A minibinder for Mycobacterium tuberculosis serine acetyltransferase

Our target is serine acetyltransferase from Mycobacterium tuberculosis, an enzyme of cysteine biosynthesis. The site is a largely helical, hydrophobic surface toward its amino terminus.

Here is the target sequence: MLTAMRGDIRAARERDPAAPTALEVIFCYPGVHAVWGHRLAHWLWQRGARLLARAAAEFTRILTGVDIHPGAVIGARVFIDHATGVVIGETAEVGDDVTIYHGVTLGGSGMVGGKRHPTVGDRVIIGAGAKVLGPIKIGEDSRIGANAVVVKPVPPSAVVVGVPGQVIGQSQPSPGGPFDWRLPDLVGASLDSLLTRVARLEALGGGPQAAGVIRPPEAGIWHGEDFSI

And here is the starting minibinder, 64 residues long: SEEEAIIEALKYVTLPQAMMFFMGAFAELGMRMDAGDDSPEARREMRTLRRLMRETAKQIRKKA

Backbone model:
């Protein structure tokens, strides 16, 4: 009975550390409700009932805080945790066993018409507030760090963090293990590398007293002219 | 049974919560009908869903 919905309930129970009862998931989980409301909107959309599909999607958004366009393709056992502020655009494709946290955007590029939203592979985990933008592919088993801005394709089994998003390592294939938020400080590491490279160049050019187009920031604030590559 | 647990839970949920459950159930049923599924299991699920809806409607009328 209701095989797809049973899978969604199981996925939520397995991925939520609070381990709620099945009835609690059925009636009290807005992220699960968003997926169920979207399935109706998508079914109506596919049958040409576009105004009804849009109405079902708006009803779902009002109740759950999740805005999924009826044209989006959402796989089995997708779990949207905390729900609020998730936006999934018309041409987005989300694979099976994907976990999406609150505030995530699967958004379009500036291209008009056609496929313009992301394709998310199976078992991907997208951290809270991340923005995945354009018709890019996120390879299966990848993990997108919280608040990352991802505008380039991501290979399978990659960990991506930062703005703009950069691959910093490999993930485990995800059978539902907890997301590890202790990721390296990519910005700090990049800045250290740049400071090291600048120090080498200054040693060649006579040190930090060379004629000053570049000045240290007085209060730790960088200006556009303070740094050039 | 699972049905009895759902019927009991429907006494304590809001109308919007019940509606989200039924939106999912009707979508899944619609997709199965589009695929031509007319198995005994599909017919049983149809009957179960219709019974759950009738019970929900009765409970809403009692609360009104």
């Amino acid at each position: 009975m209701l095989t797809a919905m049973r899978g969604d309930i199981r996925a939520a129970r397995e991925r939520d550390p609070a381990a709620p009862t099945a009835l609690e998931v059925i009636f009290c989980y807005p992220g699960v409700h968003a997926v169920w409301g979207h399935r109706l909107a998508h079914w109506l959309w596919q049958r040409g009932a576009r105004l009804l599909a849009r109405a079902a999607a708006e009803f779902t958004r009002i109740l759950t805080g999740v805005d999924i366009h009826p044209g989006a393709v959402i796989g089995a056992r997708v779990f949207i945790d905390h729900a609020t502020g998730v936006v999934i655009g018309e041409t987005a494709e989300v694979g099976d066993d994907v976990t999406i946290y609150h505030g995530v955007t699967l958004g379009g590029s500036g291209m008009v018409g056609g496929k313009r939203h992301p394709t998310v592979g199976d078992r991907v985990i997208i951290g809270a507030g991340a923005k995945v933008l354009g018709p890019i592919k996120i390879g299966e088993d990848s993990r997108i760090g919280a608040n990352a801005v991802v505008v380039k394709p991501v290979p399978p089994s990659a960990v991506v963090v930062g703005v703009p998003g950069q691959v910093i390592g490999q993930s485990q294939p995800s059978p539902g293990g907890p997301f590890d938020w202790r990721l390296p400080d990519l910005v700090g590491a990049s800045l250290d590398s740049l400071l090291t490279r600048v120090a080498r160049l200054e040693a060649l050019g006579g040190g930090p007293q060379a004629a000053g187009v570049i000045r240290p920031p007085e209060a730790g604030i960088w200006h556009g002219e303070d740094f050039s590559i | 049974s699972e049905e009895e647990a759902i019927i009991e839970a429907l006494k304590y949920v809001t109308l919007p919560q019940a509606m989200m459950f039924f939106m999912g159930a009707f979508a899944e049923l619609g997709m199965r009908m589009d695929a031509g599924d007319d198995s005994p299991e599909a017919r049983r699920e149809m009957r179960t869903l219709r019974r759950l809806m009738r019970e929900t409607a009765k409970q809403i009328r009692k609360k009104a």

Every structure and every effect on binding here is computed, a judgment drawn from a predicted interface rather than a measurement.

At the start, the binder's first helix lies against target Leu23 and Phe27, its second runs from target Leu63 across to Trp43, and its third meets the beginning of the target chain. We compare each mutant with the best design so far, which we call the reference.

We begin with M20T/G30F/T48V. Against the starting design, this mutant wins slightly on predicted affinity. Binder Thr20 gives up methionine's contact with target Thr60 but hydrogen-bonds to target His33. Binder Gly30 only grazes target Trp43, whereas Phe30 rests against both that ring and target Leu40, and binder Val48 mostly lets go of target Met1. Covering more hydrophobic surface may help, though we cannot single out one substitution. All three go forward in the new reference.

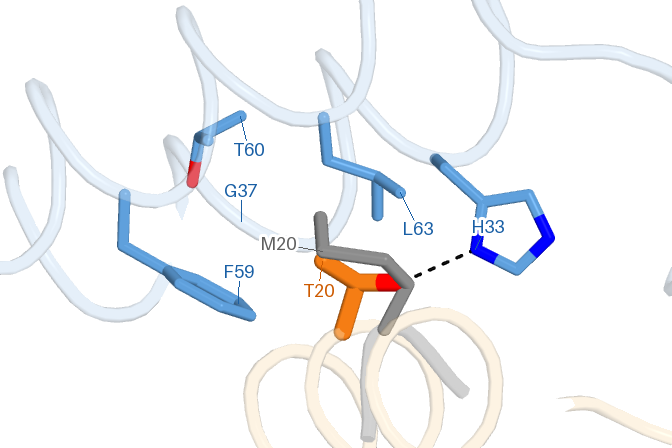
M20T near target His33, Phe59, Thr60 and Leu63, with the old side chain gray, the new one orange and target residues blue. Throughout, dashed lines are the polar contacts of just the one model drawn; the discussion ignores those that don't recur across predictions.

Next is A9F/G24M. In predicted binding, the advantage goes to the reference by a wide margin. There, binder Ala9 sits against target Phe27, and binder Gly24 lies just within reach of target Met5 and Trp36. The mutant cannot be placed reliably, so we have no new contacts to read. Both substitutions add bulk, and one or both may prevent a close approach.

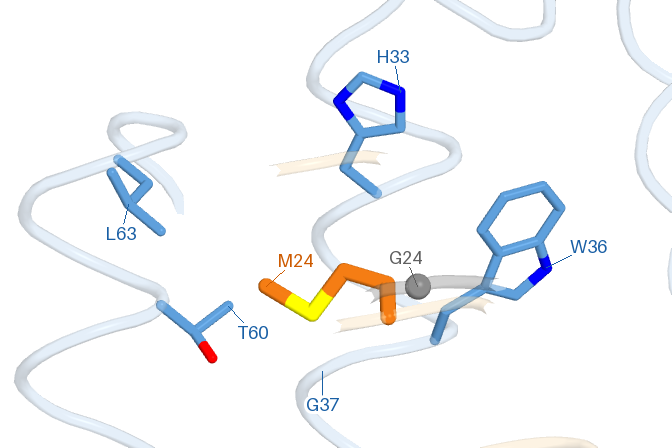
G24M, with the old binder overlaid on the new pose, near target His33, Trp36 and Gly37.

The binder bearing E28D/F30L/R32Y is predicted to stick to the target far worse than the reference. Binder Asp28 keeps hydrogen bonds to the backbone of target Ala4 and Met5, but lacks glutamate's bond to target Thr3. Binder Leu30 holds target Trp43 and loses Leu40, while binder Tyr32, replacing an arginine with no stable contact, brushes the target's first residues. Binder Thr20 also leaves target Phe59 and Leu63. The helix may be seated less well, despite some new contacts elsewhere.

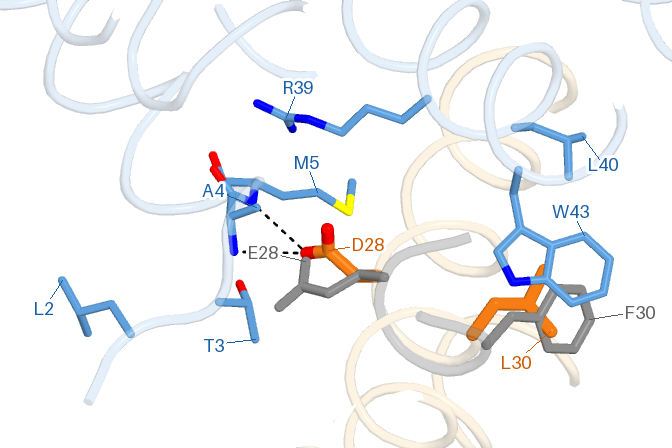
E28D and F30L beside target Thr3, Ala4, Met5, Leu40 and Trp43.

If we make T20M/E28D/R32Y, binding is expected to improve. Binder Met20 gives up threonine's hydrogen bond and its contact with target Phe59, but still lies against target His33 and Leu63. Binder Asp28, like the glutamate before it, bonds to target Thr3, Ala4 and Met5, and binder Tyr32 now settles against target Thr3. This mutant differs from the previous one only in having Met20 and Phe30, so the gap between them traces to one or both of those binder positions. It becomes the reference.

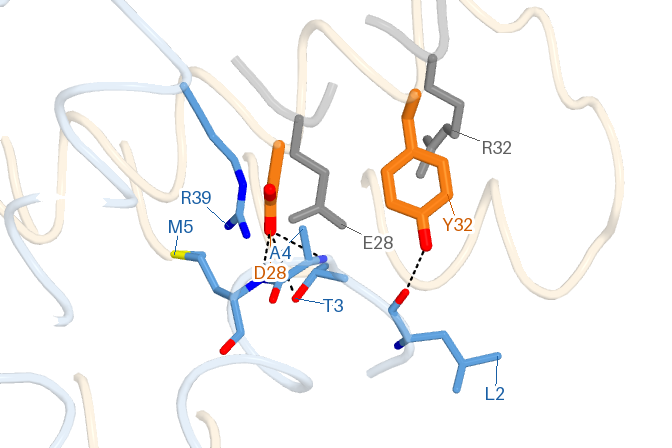
E28D and R32Y with target Leu2, Thr3, Ala4 and Met5.

M19I/D28E is predicted to roughly preserve the reference's affinity. Binder Ile19 covers target Phe59, as methionine does. Binder Glu28 loses target Thr3 but retains the backbone bonds to target Ala4 and Met5, and binder Met31 picks up contacts nearby. Either acid seems able to serve here, plausibly because a carboxylate suits the exposed backbone amides at the start of a helix. With no clear gain, we keep the reference.

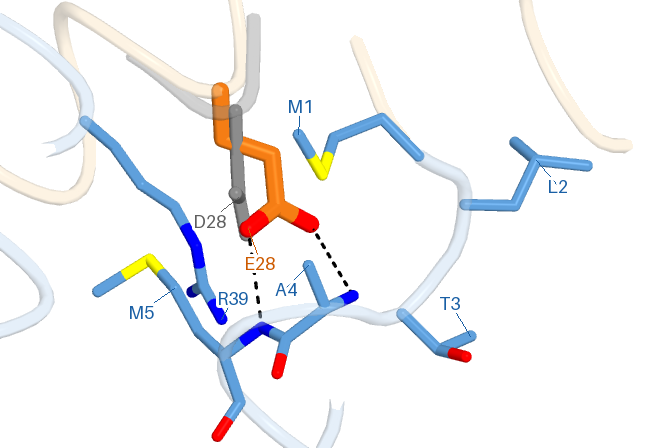
D28E alongside target Met1 through Met5 and Arg39.

Against the reference, the G24L/F26I mutant loses heavily on predicted affinity. It yields no trustworthy bound arrangement. In the reference, binder Phe26 leans on target Leu40, and binder Gly24 lies near target Met5 and Trp36. Once again a side chain has been added in place of that glycine, which suggests crowding, although losing the aromatic ring could also matter.

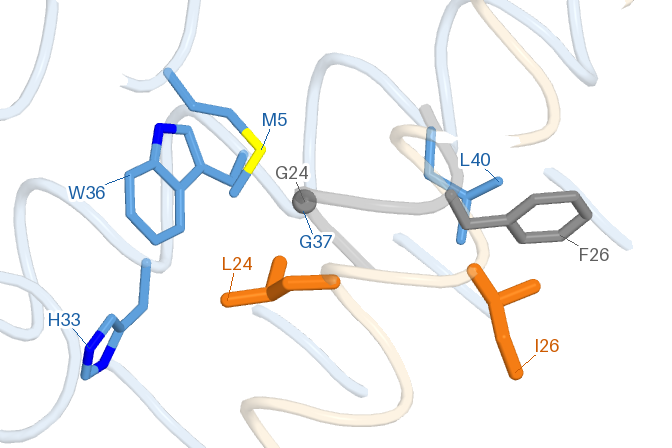
G24L and F26I among target Met5, Trp36, Gly37 and Leu40.

For M20H/D34E, computed binding strongly favors the reference. There, binder Met20 touches target His33 and Leu63, while binder Asp34 hydrogen-bonds to target Trp43 and forms a salt bridge with target Arg47. The mutant's position on the target is uncertain. Histidine may fit poorly where a flexible methionine lies, and glutamate, despite keeping the charge, may be too long for the same polar contacts.

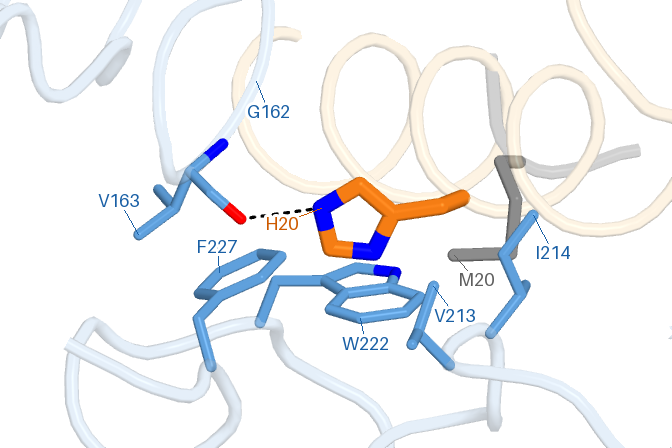
M20H, with the old binder overlaid on the new pose, near target Val163, Val213, Ile214, Trp222 and Phe227.

The binder carrying G24I/E45V is expected to hold the target far more weakly than the reference. No dependable complex emerges. Isoleucine puts a branched side chain where binder Gly24 approaches target Trp36, and valine cannot make the hydrogen bond from binder Glu45 to the backbone of target Met1. Methionine, leucine and isoleucine at binder position 24 have now all accompanied large losses. Each has a companion substitution, but lack of room is the simplest shared explanation.

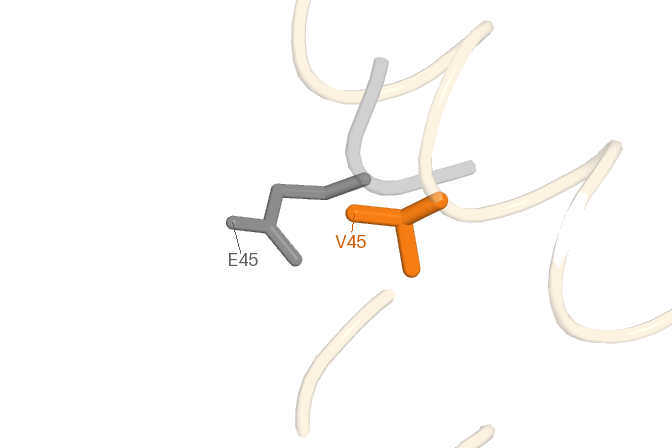
E45V, with the old binder overlaid on the new pose and no target residue near enough to draw.

With V13A/M23T/D28L, modelled binding is severely compromised. The reference uses Val13 against target Phe27, its Met23 against target Leu40 and Phe59, and its Asp28 to grip the target backbone. We get no reliable picture of the replacements. Chemically, two hydrophobic side chains shrink and a carboxylate disappears, so several parts of the interface may weaken together.

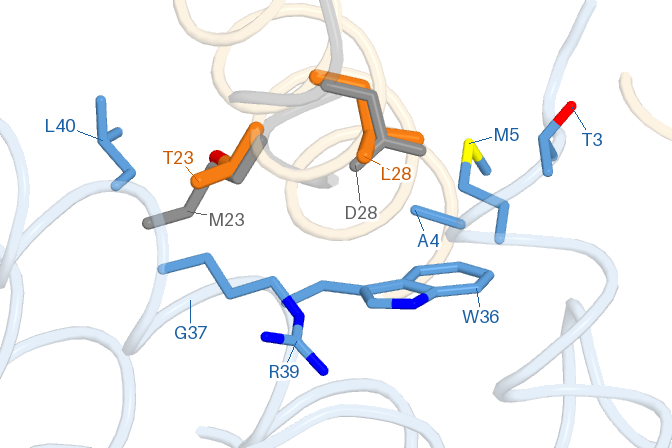
D28L and M23T near target Ala4, Met5, Trp36 and Leu40.

A27F/D34Q/E41V, compared with the reference, is predicted to reduce affinity sharply. Beforehand, binder Ala27 sits against target Arg39 and Leu40, binder Asp34 pairs with target Arg47, and binder Glu41 touches target Leu2. The mutant finds no convincing placement. Phenylalanine may be too large for alanine's space, and neutral glutamine cannot keep the salt bridge.

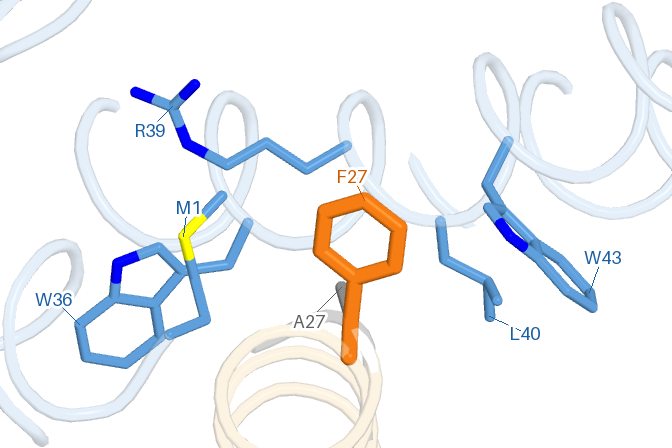
A27F near target Trp36, Arg39, Leu40 and Trp43.

Set against the reference, A27Q/D28F loses badly on computed affinity. Binder Gln27 touches target Arg39 and Leu40, just as alanine does. Binder Phe28 lies against target Ala4, Met5 and Trp36, but aspartate's hydrogen bonds are gone. Binder Phe21 also loses target Trp36, and binder Asp34 loses its bond to target Trp43. It seems that a nonpolar ring cannot stand in for the acid, though glutamine may share the blame.

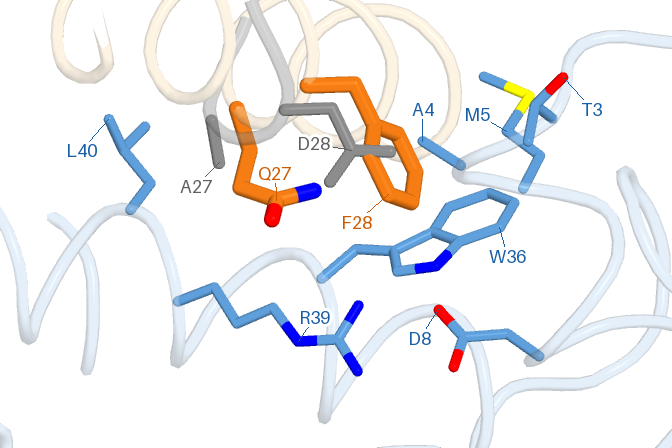
D28F and A27Q with target Ala4, Met5, Trp36, Arg39 and Leu40.

Between M31Q/D34Y/E45V and the reference, the reference has a large advantage in predicted binding. The mutant's placement is too uncertain to interpret. The substitutions replace binder Met31, which touches target Ala4, and two binder acids: Asp34, paired with target Trp43 and Arg47, and Glu45, bonded to target Met1. Tyrosine cannot supply the salt bridge, which is one plausible cause among several.

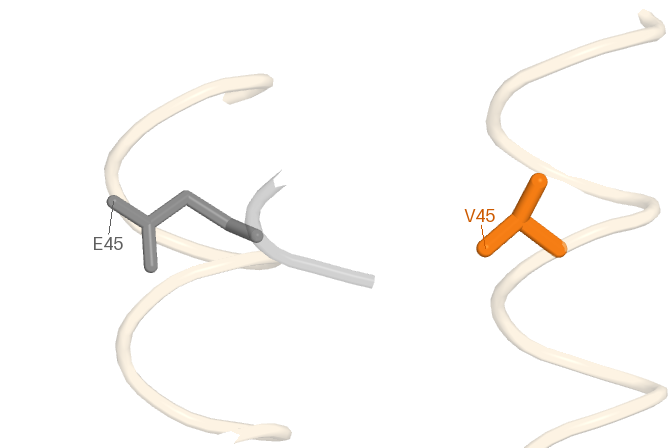
E45V, with the old binder laid over the new pose and no target residue within drawing range.

The binder bearing V13Y/L49S is expected to cling far less well than the reference. Binder Val13, in a loop, rests on target Phe27, and binder Leu49, in the third helix, meets target Thr3. We cannot say where their replacements sit. Tyrosine may crowd the loop contact, or serine may remove hydrophobic support from the third helix.

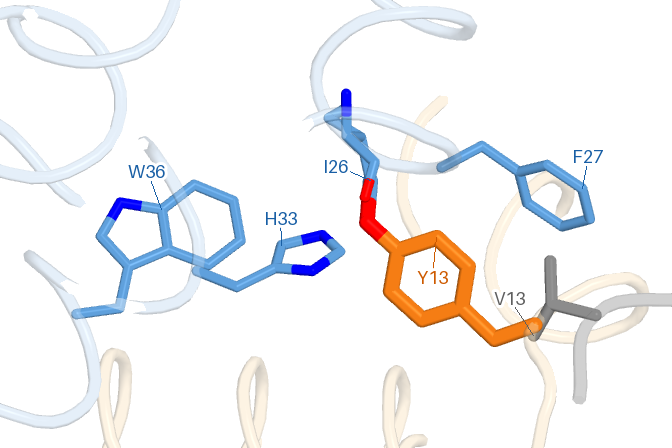
V13Y near target Ile26, Phe27, His33 and Trp36.

If we make D28E/M33E/V48I, predicted binding is essentially untouched. Binder Glu28 reproduces aspartate's contacts with target Thr3, Ala4 and Met5. Neither methionine nor glutamate at binder position 33 engages the target consistently, and binder position 48 trades a glancing contact with target Met1 for one with target Arg6. Little changes at the interface, which fits the tie, and the reference stays.

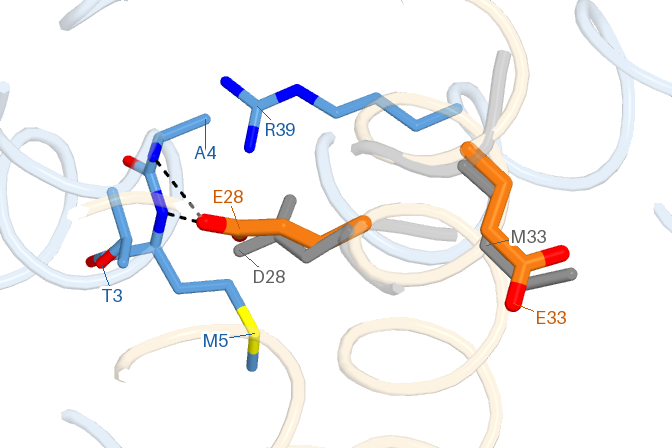
D28E and M33E with target Thr3, Ala4, Met5 and Arg39.

V13A/D28E/Y32S is predicted to reduce affinity relative to the reference. Binder Ala13 still touches target Phe27, and binder Glu28 still holds the target backbone, but binder Ser32 loses tyrosine's contact with target Thr3. Binder Ile6 and Leu10 also leave target Phe27, although binder Tyr12 gains it. Since Glu28 appears in two ties, the smaller side chains at 13 and 32 are the likelier causes.

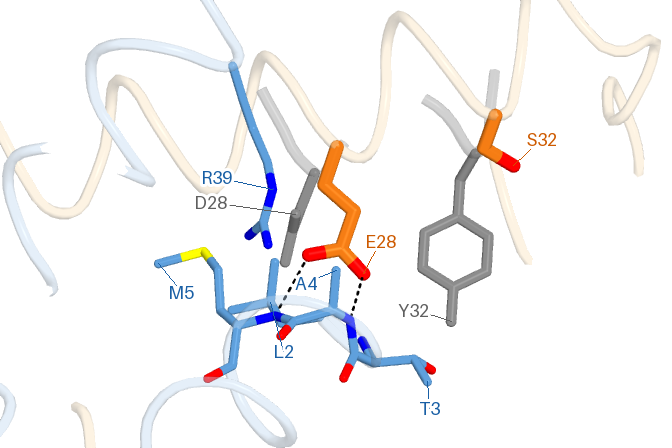
D28E and Y32S beside target Leu2, Thr3, Ala4 and Met5.

Against the reference, the P16A/F30L mutant wins on predicted affinity. Binder Ala16 touches target Leu63 as proline does, and binder Leu30 meets target Trp43 as phenylalanine does, so the contacts do not explain the gain. Leu30 earlier accompanied a large loss alongside binder Pro16 and Thr20, which suggests that the surrounding sequence matters. We keep both substitutions.

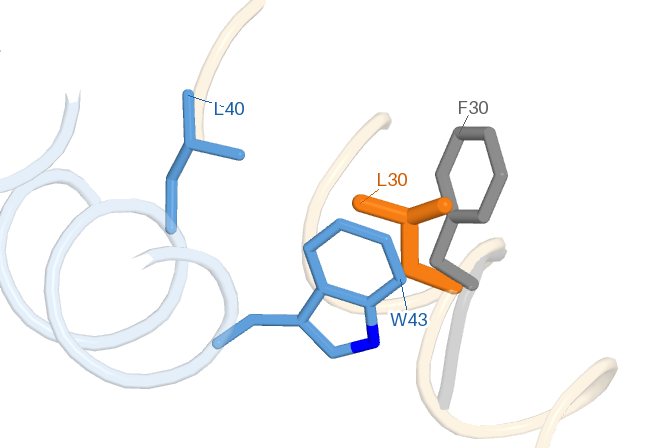
F30L beside target Leu40 and Trp43.

That mutant is our best design overall, predicted to bind far better than the start, with a confidently modelled interface. Its net changes are P16A/E28D/G30L/R32Y/T48V.

Here is its sequence: SEEEAIIEALKYVTLAQAMMFFMGAFADLLMYMDAGDDSPEARREMRVLRRLMRETAKQIRKKA

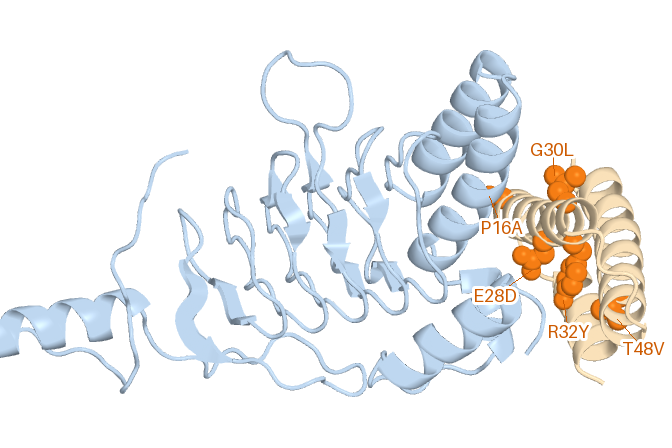
The whole final complex, with the target pale blue, the binder pale orange and side chains that differ from the start as orange spheres.

So what does this target want? The predictions favor a hydrophobic face anchored by acids. Binder Ile6, Ala9, Leu10, Val13 and Phe21 gather around target Phe27, whose backbone bonds to binder Gln17. Binder Ala16, Met19, Met20, Met23 and Phe26 cover the surface from target Leu63 to Leu40, with binder Leu30 on target Trp43 and binder Tyr32 on target Leu2 and Thr3. The favored anchors are aspartate or glutamate at binder position 28, for the backbone of target Ala4 and Met5, and aspartate at binder position 34, for target Trp43 and Arg47.

The predictions also favor keeping binder Gly24 and Ala27 small. They argue against large rings at binder positions 9 and 13, a nonpolar residue at 28, and replacing Asp34, even with glutamate. Because every mutant combines substitutions, each of these preferences remains an inference.